User: The target is a protein-disulfide reductase from Ecdysozoa, possibly a single domain of it: DKVVGLYFSAHWCPPCRQFTPVLRDFYGELEDSGEFEVVFVSFDRSEADLKKYMDEAHGDWYYVPFGSPKIQELATKYGVSGIPALIIIKGDGKEITKNGRADVQGKPPKAALSAWKAA

The starting nanobody is: QVQLVESGGGVVQPGRSLRLSCAASGFTFSNGRMGWYRQAPGKQRELVASIYIYDGKTNYADSVKGRFTISRDNSKNTMYLQMNSLKPEDTAVYYCAKKEVSDELRSRRYWGQGTQVTVSS

The predicted pose of the binder on its target:
Amino acid sequence: DKVVGLYFSAHWCPPCRQFTPVLRDFYGELEDSGEFEVVFVSFDRSEADLKKYMDEAHGDWYYVPFGSPKIQELATKYGVSGIPALIIIKGDGKEITKNGRADVQGKPPKAALSAWKAA
Amino acid sequence: QVQLVESGGGVVQPGRSLRLSCAASGFTFSNGRMGWYRQAPGKQRELVASIYIYDGKTNYADSVKGRFTISRDNSKNTMYLQMNSLKPEDTAVYYCAKKEVSDELRSRRYWGQGTQVTVSS
Repeated sequence: DKVVGLYFSAHWCPPCRQFTPVLRDFYGELEDSGEFEVVFVSFDRSEADLKKYMDEAHGDWYYVPFGSPKIQELATKYGVSGIPALIIIKGDGKEITKNGRADVQGKPPKAALSAWKAA
Repeated sequence: QVQLVESGGGVVQPGRSLRLSCAASGFTFSNGRMGWYRQAPGKQRELVASIYIYDGKTNYADSVKGRFTISRDNSKNTMYLQMNSLKPEDTAVYYCAKKEVSDELRSRRYWGQGTQVTVSS
């Protein structure tokens, strides 16, 4: 029942830095409902950069630890070739859409969540 | 270790104002989001207002927009909630809260002990 946004991003990436506060605000409206979660999958080049990026711009969501093989595994599984990317999945890992970024930018948060849950 | 202590609650008449304070220790206010939540008897705890520490952006529940203002004084590590035009429906225990992001396996939200606000004639 829970929808997860896999957020592929990095601090060195200027469009990522512009999108991250938008996602943060979007997430903040849905955070307490428990129906939407974000997991940051970092392409940063050090743990320090990853944490600095989270401290400067991210919502209070989860992240994959720096150096984890899960980073590349998730990027490969969902076909991520560029960042920022927001892949919307169900709790069991089934992909709902690769267009999460556009949905976040183009829809009110509750409307986007409803559409994701109906898919 | 993060500690949050609320103060400023009380009993007031409808239409009056109160200002709540949340004194924080054990973390910096340079990151994350802090919020005020409330819980009325028999109801679930709900978000009232929030503020992002590093850029000051705020958000409000529809029920309090235009009446409540959240703010922060970084020099005192204190978050405030100015509550104007109080209504009986605002009666609740008010909590301040902050999540601390420490790793991908754990996300912890710290809560204050709460301060009672009662709006009645």

What is the site like?

Advisor: It is largely acidic. Target helices supply Asp25, Glu31, Asp32, Asp55 and Glu56, along with Arg24, while a loop presents Asp60, Trp61, Tyr62, Tyr63 and Pro65. Numbering is sequential along each chain, with no antibody scheme. Every structure and binding effect here is computed, not measured. Each candidate is compared with the parent, the best design so far.

User: What does Tyr52Val do in CDR2?

Advisor: It comes out behind in the prediction. Tyr52 rests against target Arg24, whereas the valine candidate has no reliable pose. Valine may be too short to replace the ring.

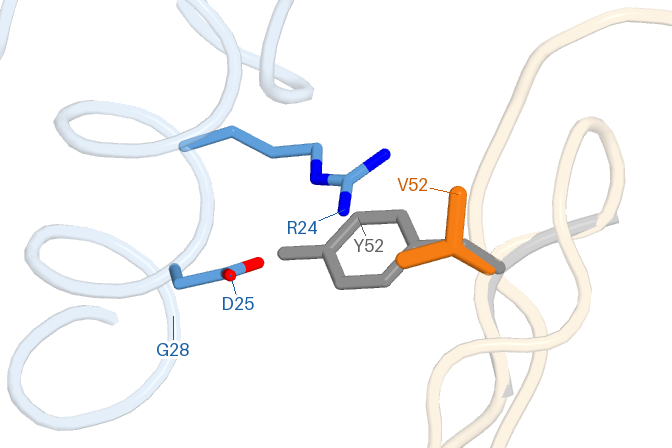
Tyr52Val is overlaid on the parent's pose, with the old side chain gray, the new one orange, and target Arg24, Asp25 and Gly28 blue. These views use one predicted model apiece and draw its polar contacts as dashes; the text follows the consensus of the predictions, so the two can differ.

User: And Tyr54Arg, in the same loop?

Advisor: It far outperforms the start in silico and becomes the parent. Tyrosine touches target Glu56 and Ala57 and hydrogen-bonds to the Glu56 backbone. Arginine still touches Glu56 but bonds to the backbone of target Asp55, and its charge probably suits this acidic patch. Elsewhere, binder Arg33, Val101 and Ser107 gain contacts with target Asp32, Trp61 and Tyr62, respectively.

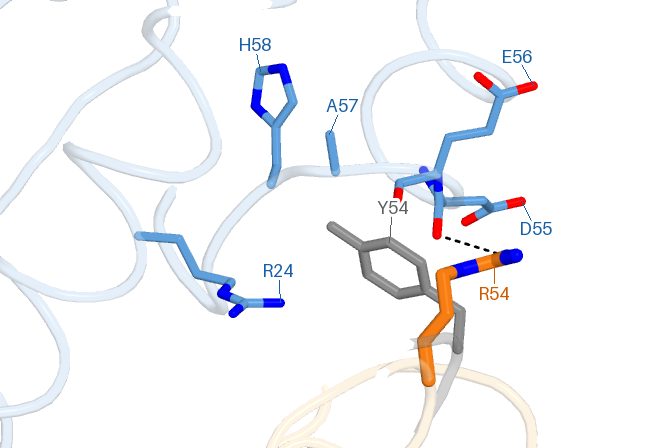
Tyr54Arg appears beside target Asp55, Glu56 and Ala57.

User: What about Tyr52Lys/Ser102Met/Asp103Trp?

Advisor: By the model, this candidate is far less likely to bind. In the parent, Tyr52 meets target Arg24, while CDR3's Ser102 grazes target Tyr63 and Asp103 makes a backbone hydrogen bond to it. The candidate cannot be placed confidently, and no single mutation can be blamed.

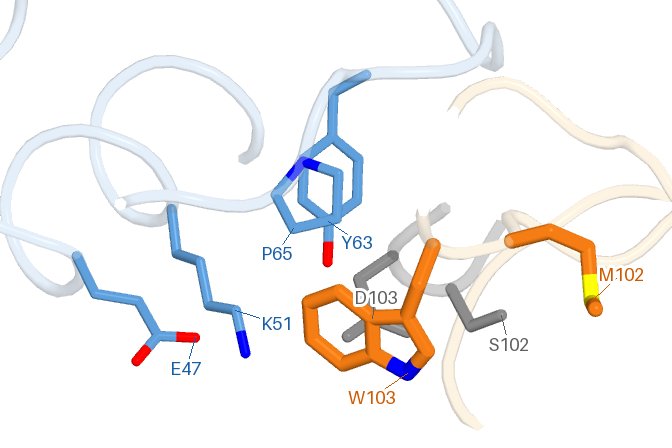
Ser102Met and Asp103Trp are shown with target Lys51, Tyr63 and Pro65.

User: How does Asp103Phe fare?

Advisor: It is inferior by the score. Phenylalanine lies against target Tyr63 and Pro65, but the backbone hydrogen bond to Tyr63 disappears. The added nonpolar contact apparently fails to compensate.

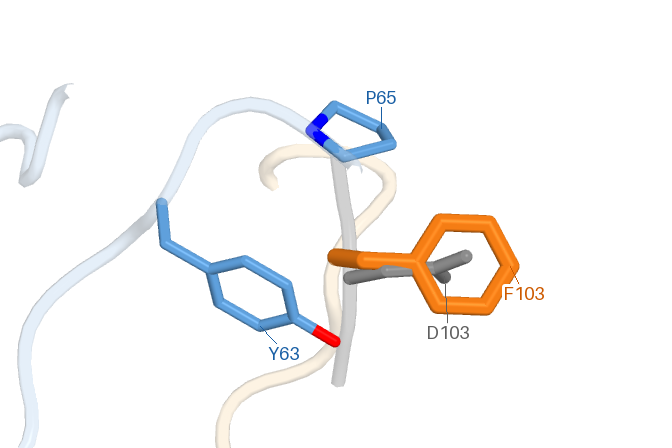
Asp103Phe is drawn with target Tyr63 and Pro65.

User: What happens with Arg54Lys?

Advisor: The prediction is about level, so Arg54 stays. Lysine keeps the contact with target Glu56 and trades the hydrogen bond to target Asp55's backbone for a salt bridge to its side chain. Either positive residue seems to serve.

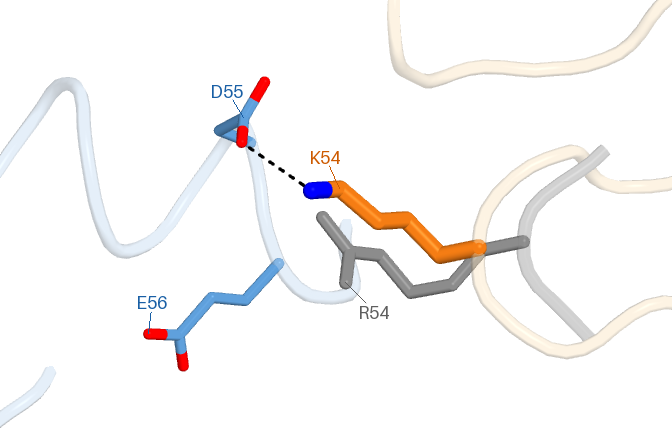
Arg54Lys appears with target Asp55 and Glu56.

User: And Arg109Tyr in CDR3?

Advisor: It underperforms badly in silico. Arg109 forms salt bridges with target Glu31 and Asp32, which neutral tyrosine cannot do. That loss may explain why no dependable pose emerges.

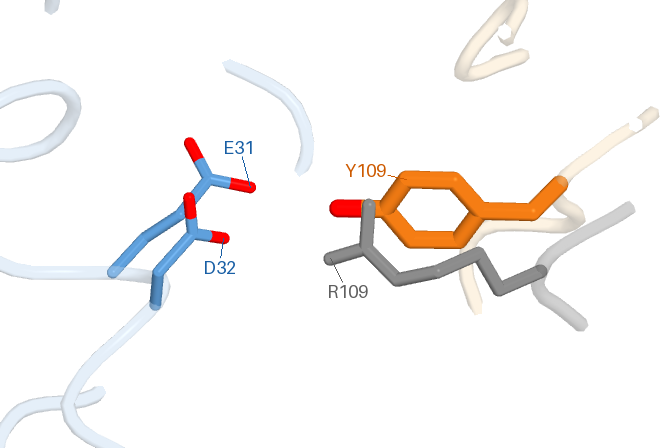
Arg109Tyr is shown beside target Glu31 and Asp32.

User: What does Arg33Leu do in CDR1?

Advisor: It falls far behind in the prediction. Arg33 pairs with the same target acids, Glu31 and Asp32, and makes a backbone hydrogen bond to target Asp60. Leucine offers these carboxylates no countercharge, and the nanobody's placement becomes uncertain.

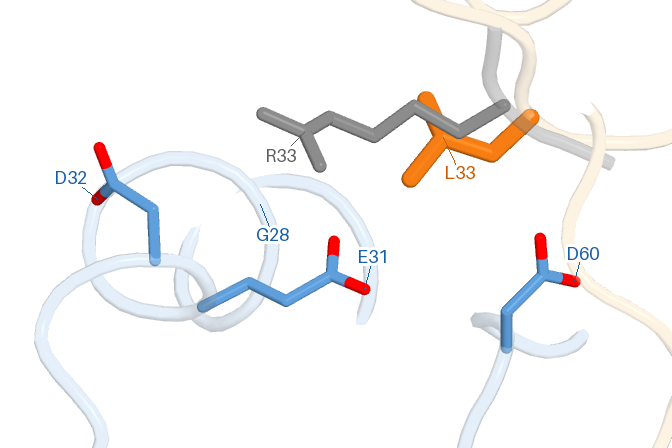
Arg33Leu is drawn among target Glu31, Asp32 and Asp60.

User: How about Asp55Gln/Ser102Phe/Asp103Trp?

Advisor: This one is far inferior by the score. The parent's Asp55 forms a salt bridge with target Arg24, and its Ser102 and Asp103 meet target Tyr63. The candidate has no trustworthy pose, perhaps through lost charge, added bulk or both.

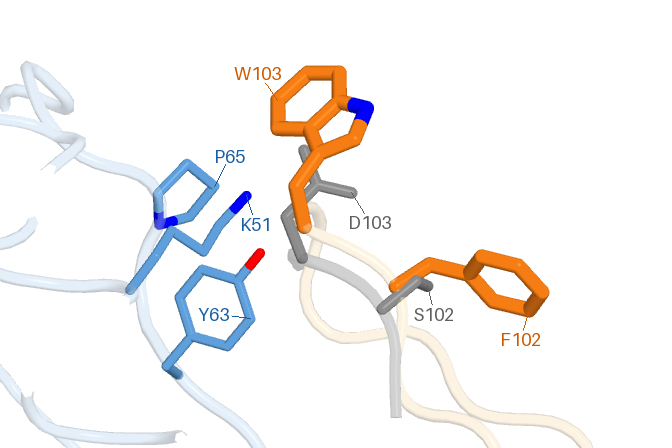
Ser102Phe and Asp103Trp appear with target Lys51, Tyr63 and Pro65.

User: And Arg33Asn?

Advisor: The model makes it much less likely to bind. Arginine's salt bridges to target Glu31 and Asp32 give way to an unsettled pose. Since polar asparagine fails as leucine does, the position probably needs charge and reach.

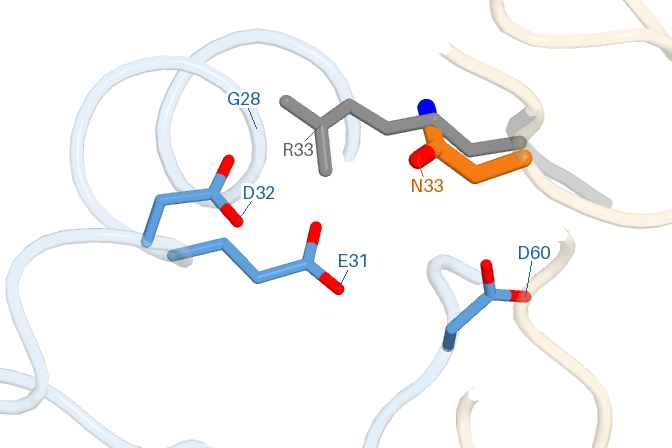
Arg33Asn is overlaid on the parent's pose near target Glu31, Asp32 and Asp60.

User: What about Ser107Leu in CDR3?

Advisor: In silico, it underperforms by a wide margin. Ser107 touches and hydrogen-bonds to target Tyr62, while the leucine candidate finds no convincing placement. Leucine lacks the hydroxyl and may be too bulky here.

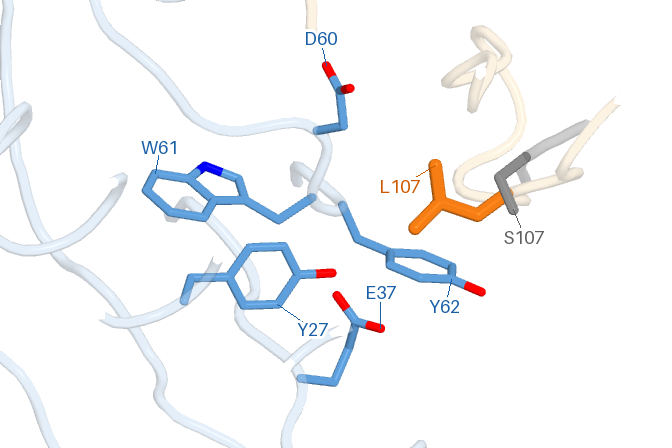
Ser107Leu is shown with target Asp60, Trp61 and Tyr62.

User: And Arg106Ser/Ser107Pro?

Advisor: The pair comes out ahead in the prediction and is carried forward. Position 106 only brushes target Tyr62 before and after. Pro107 gives up serine's hydrogen bond but nestles against target Asp60, Trp61 and Tyr62. Binder Leu105 gains contact with target Pro65, though Val101 and Asp103 lose some packing. A compact, rigid ring may suit this aromatic patch, but neither mutation is tested alone.

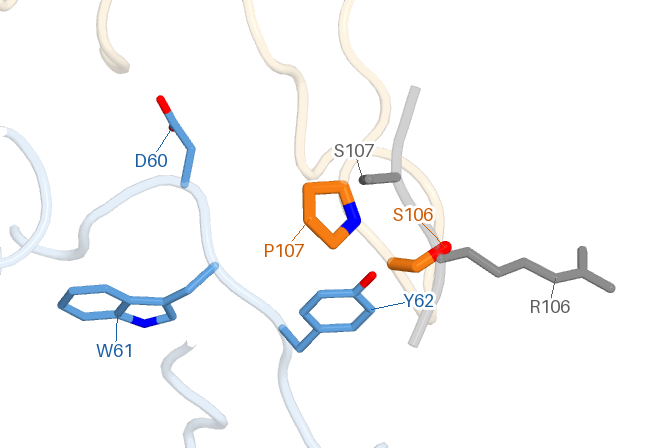
Arg106Ser/Ser107Pro is drawn beside target Asp60, Trp61 and Tyr62.

User: What does neighbouring Leu105Gly do?

Advisor: It is superior by the score, giving a new parent. Leucine's contact with target Pro65 is replaced by a backbone-to-backbone hydrogen bond with target Tyr63, to which binder Asp103 also gains a backbone bond. Binder Arg54 loses a bond to target Glu56's backbone. Glycine's flexibility plausibly lets CDR3 settle closer to the target loop.

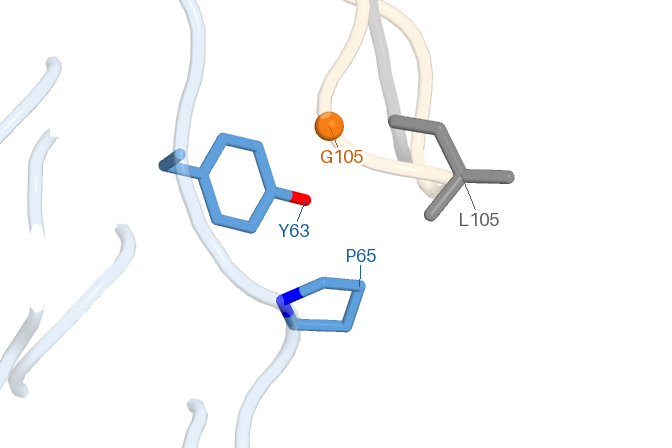
Leu105Gly appears with target Tyr63 and Pro65.

User: How does Asn31Leu fare in CDR1?

Advisor: It is less likely to bind, by the model. Both residues touch target Asp55, but only asparagine hydrogen-bonds to it, suggesting that this acid prefers a polar partner.

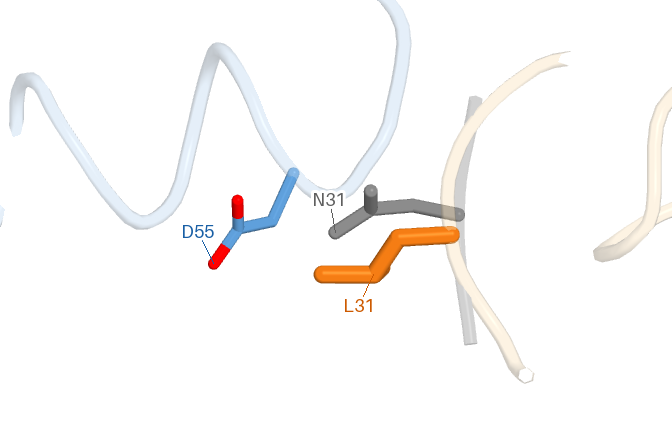
Asn31Leu is shown next to target Asp55.

User: And Asn31Ser/Glu100Leu/Ser106Arg?

Advisor: This candidate outperforms the parent in silico and replaces it. Ser31 preserves the hydrogen bond to target Asp55, position 106 rests on target Tyr62 either way, and neither residue at 100 touches the target steadily. Binder Lys98 gains a salt bridge with target Asp60. The mutated residues' contacts do not explain the gain. A more positive CDR3 may help, but the credit cannot be divided.

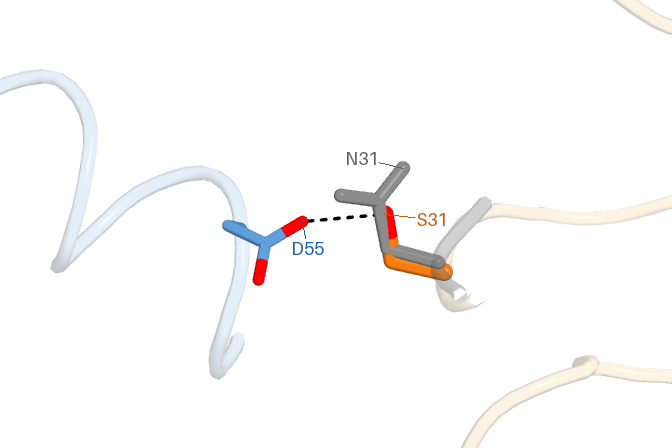
Asn31Ser is drawn with target Asp55.

User: What about Tyr52Arg?

Advisor: It comes out far behind in the prediction. Tyrosine lies against target Arg24 and hydrogen-bonds to its backbone, whereas arginine pairs with target Asp25. Meanwhile, binder Arg33 loses its salt bridges to target Glu31 and Asp32, and binder Ser31 its packing against target Asp55. The new pairing seems to disturb more valuable ones.

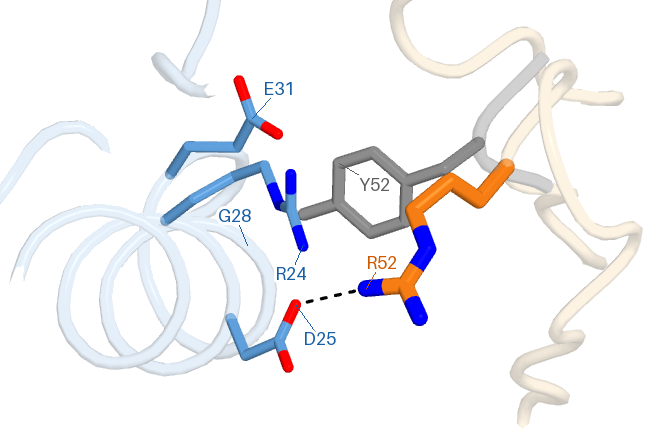
Tyr52Arg appears among target Arg24, Asp25 and Glu31.

User: And Tyr52Trp?

Advisor: It roughly ties by the score, so Tyr52 stays. Tryptophan loses the hydrogen bond but still lies against target Arg24 and also reaches target Gly59. Taken with the other mutations here, this suggests that an aromatic ring matters more than the hydroxyl.

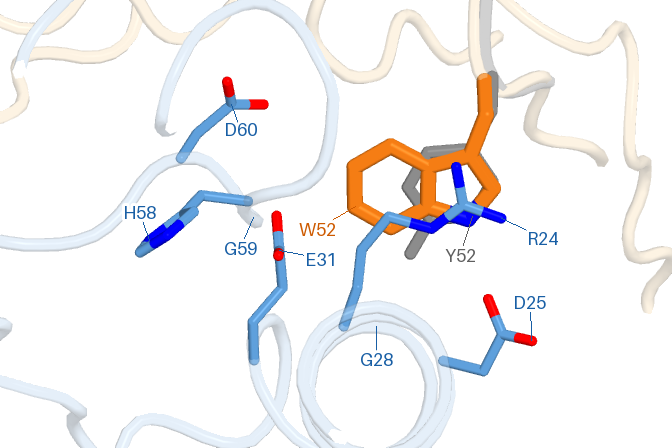
Tyr52Trp is shown with target Arg24, Gly28 and Gly59.

User: Which design is best overall?

Advisor: The one carrying Asn31Ser/Tyr54Arg/Glu100Leu/Leu105Gly/Ser107Pro, with position 106 back at its starting arginine. It is far ahead of the start in the prediction, with a confidently modelled interface.

Its sequence is: QVQLVESGGGVVQPGRSLRLSCAASGFTFSSGRMGWYRQAPGKQRELVASIYIRDGKTNYADSVKGRFTISRDNSKNTMYLQMNSLKPEDTAVYYCAKKLVSDEGRPRRYWGQGTQVTVSS

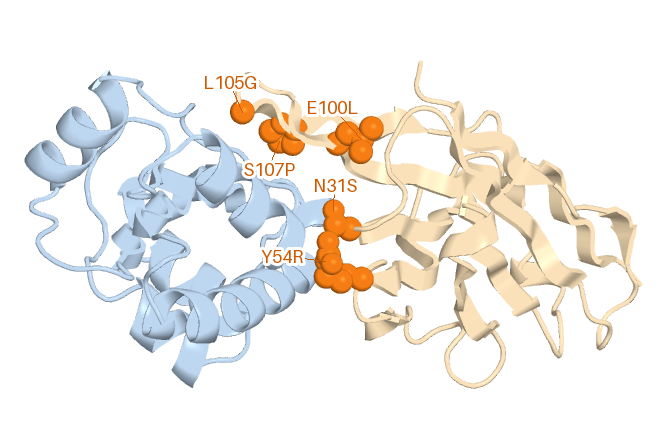
The whole complex shows the target in pale blue and the binder in pale orange, with side chains that differ from the start as orange spheres.

User: What does this target want from a binder?

Advisor: The predictions favor positive side chains facing its acids: Arg33 and Arg109 at target Glu31 and Asp32, and arginine or lysine at binder position 54, by target Asp55. Binder Lys57, Lys98, Lys99 and Asp55 add salt bridges, though none is tested alone.

They also favor an aromatic residue at binder position 52 against target Arg24, and a small hydrogen-bonding one at 31. Along target Trp61 to Tyr63, CDR3 does best with glycine at 105, permitting backbone pairing, and a compact residue such as proline at 107.

The predictions argue against removing the charge at binder positions 33 or 109, losing the ring at 52, putting leucine at 31 or 107, and placing a bulky aromatic at 103. Even at this acidic site, added positive charge appears useful only where it leaves the existing salt bridges intact.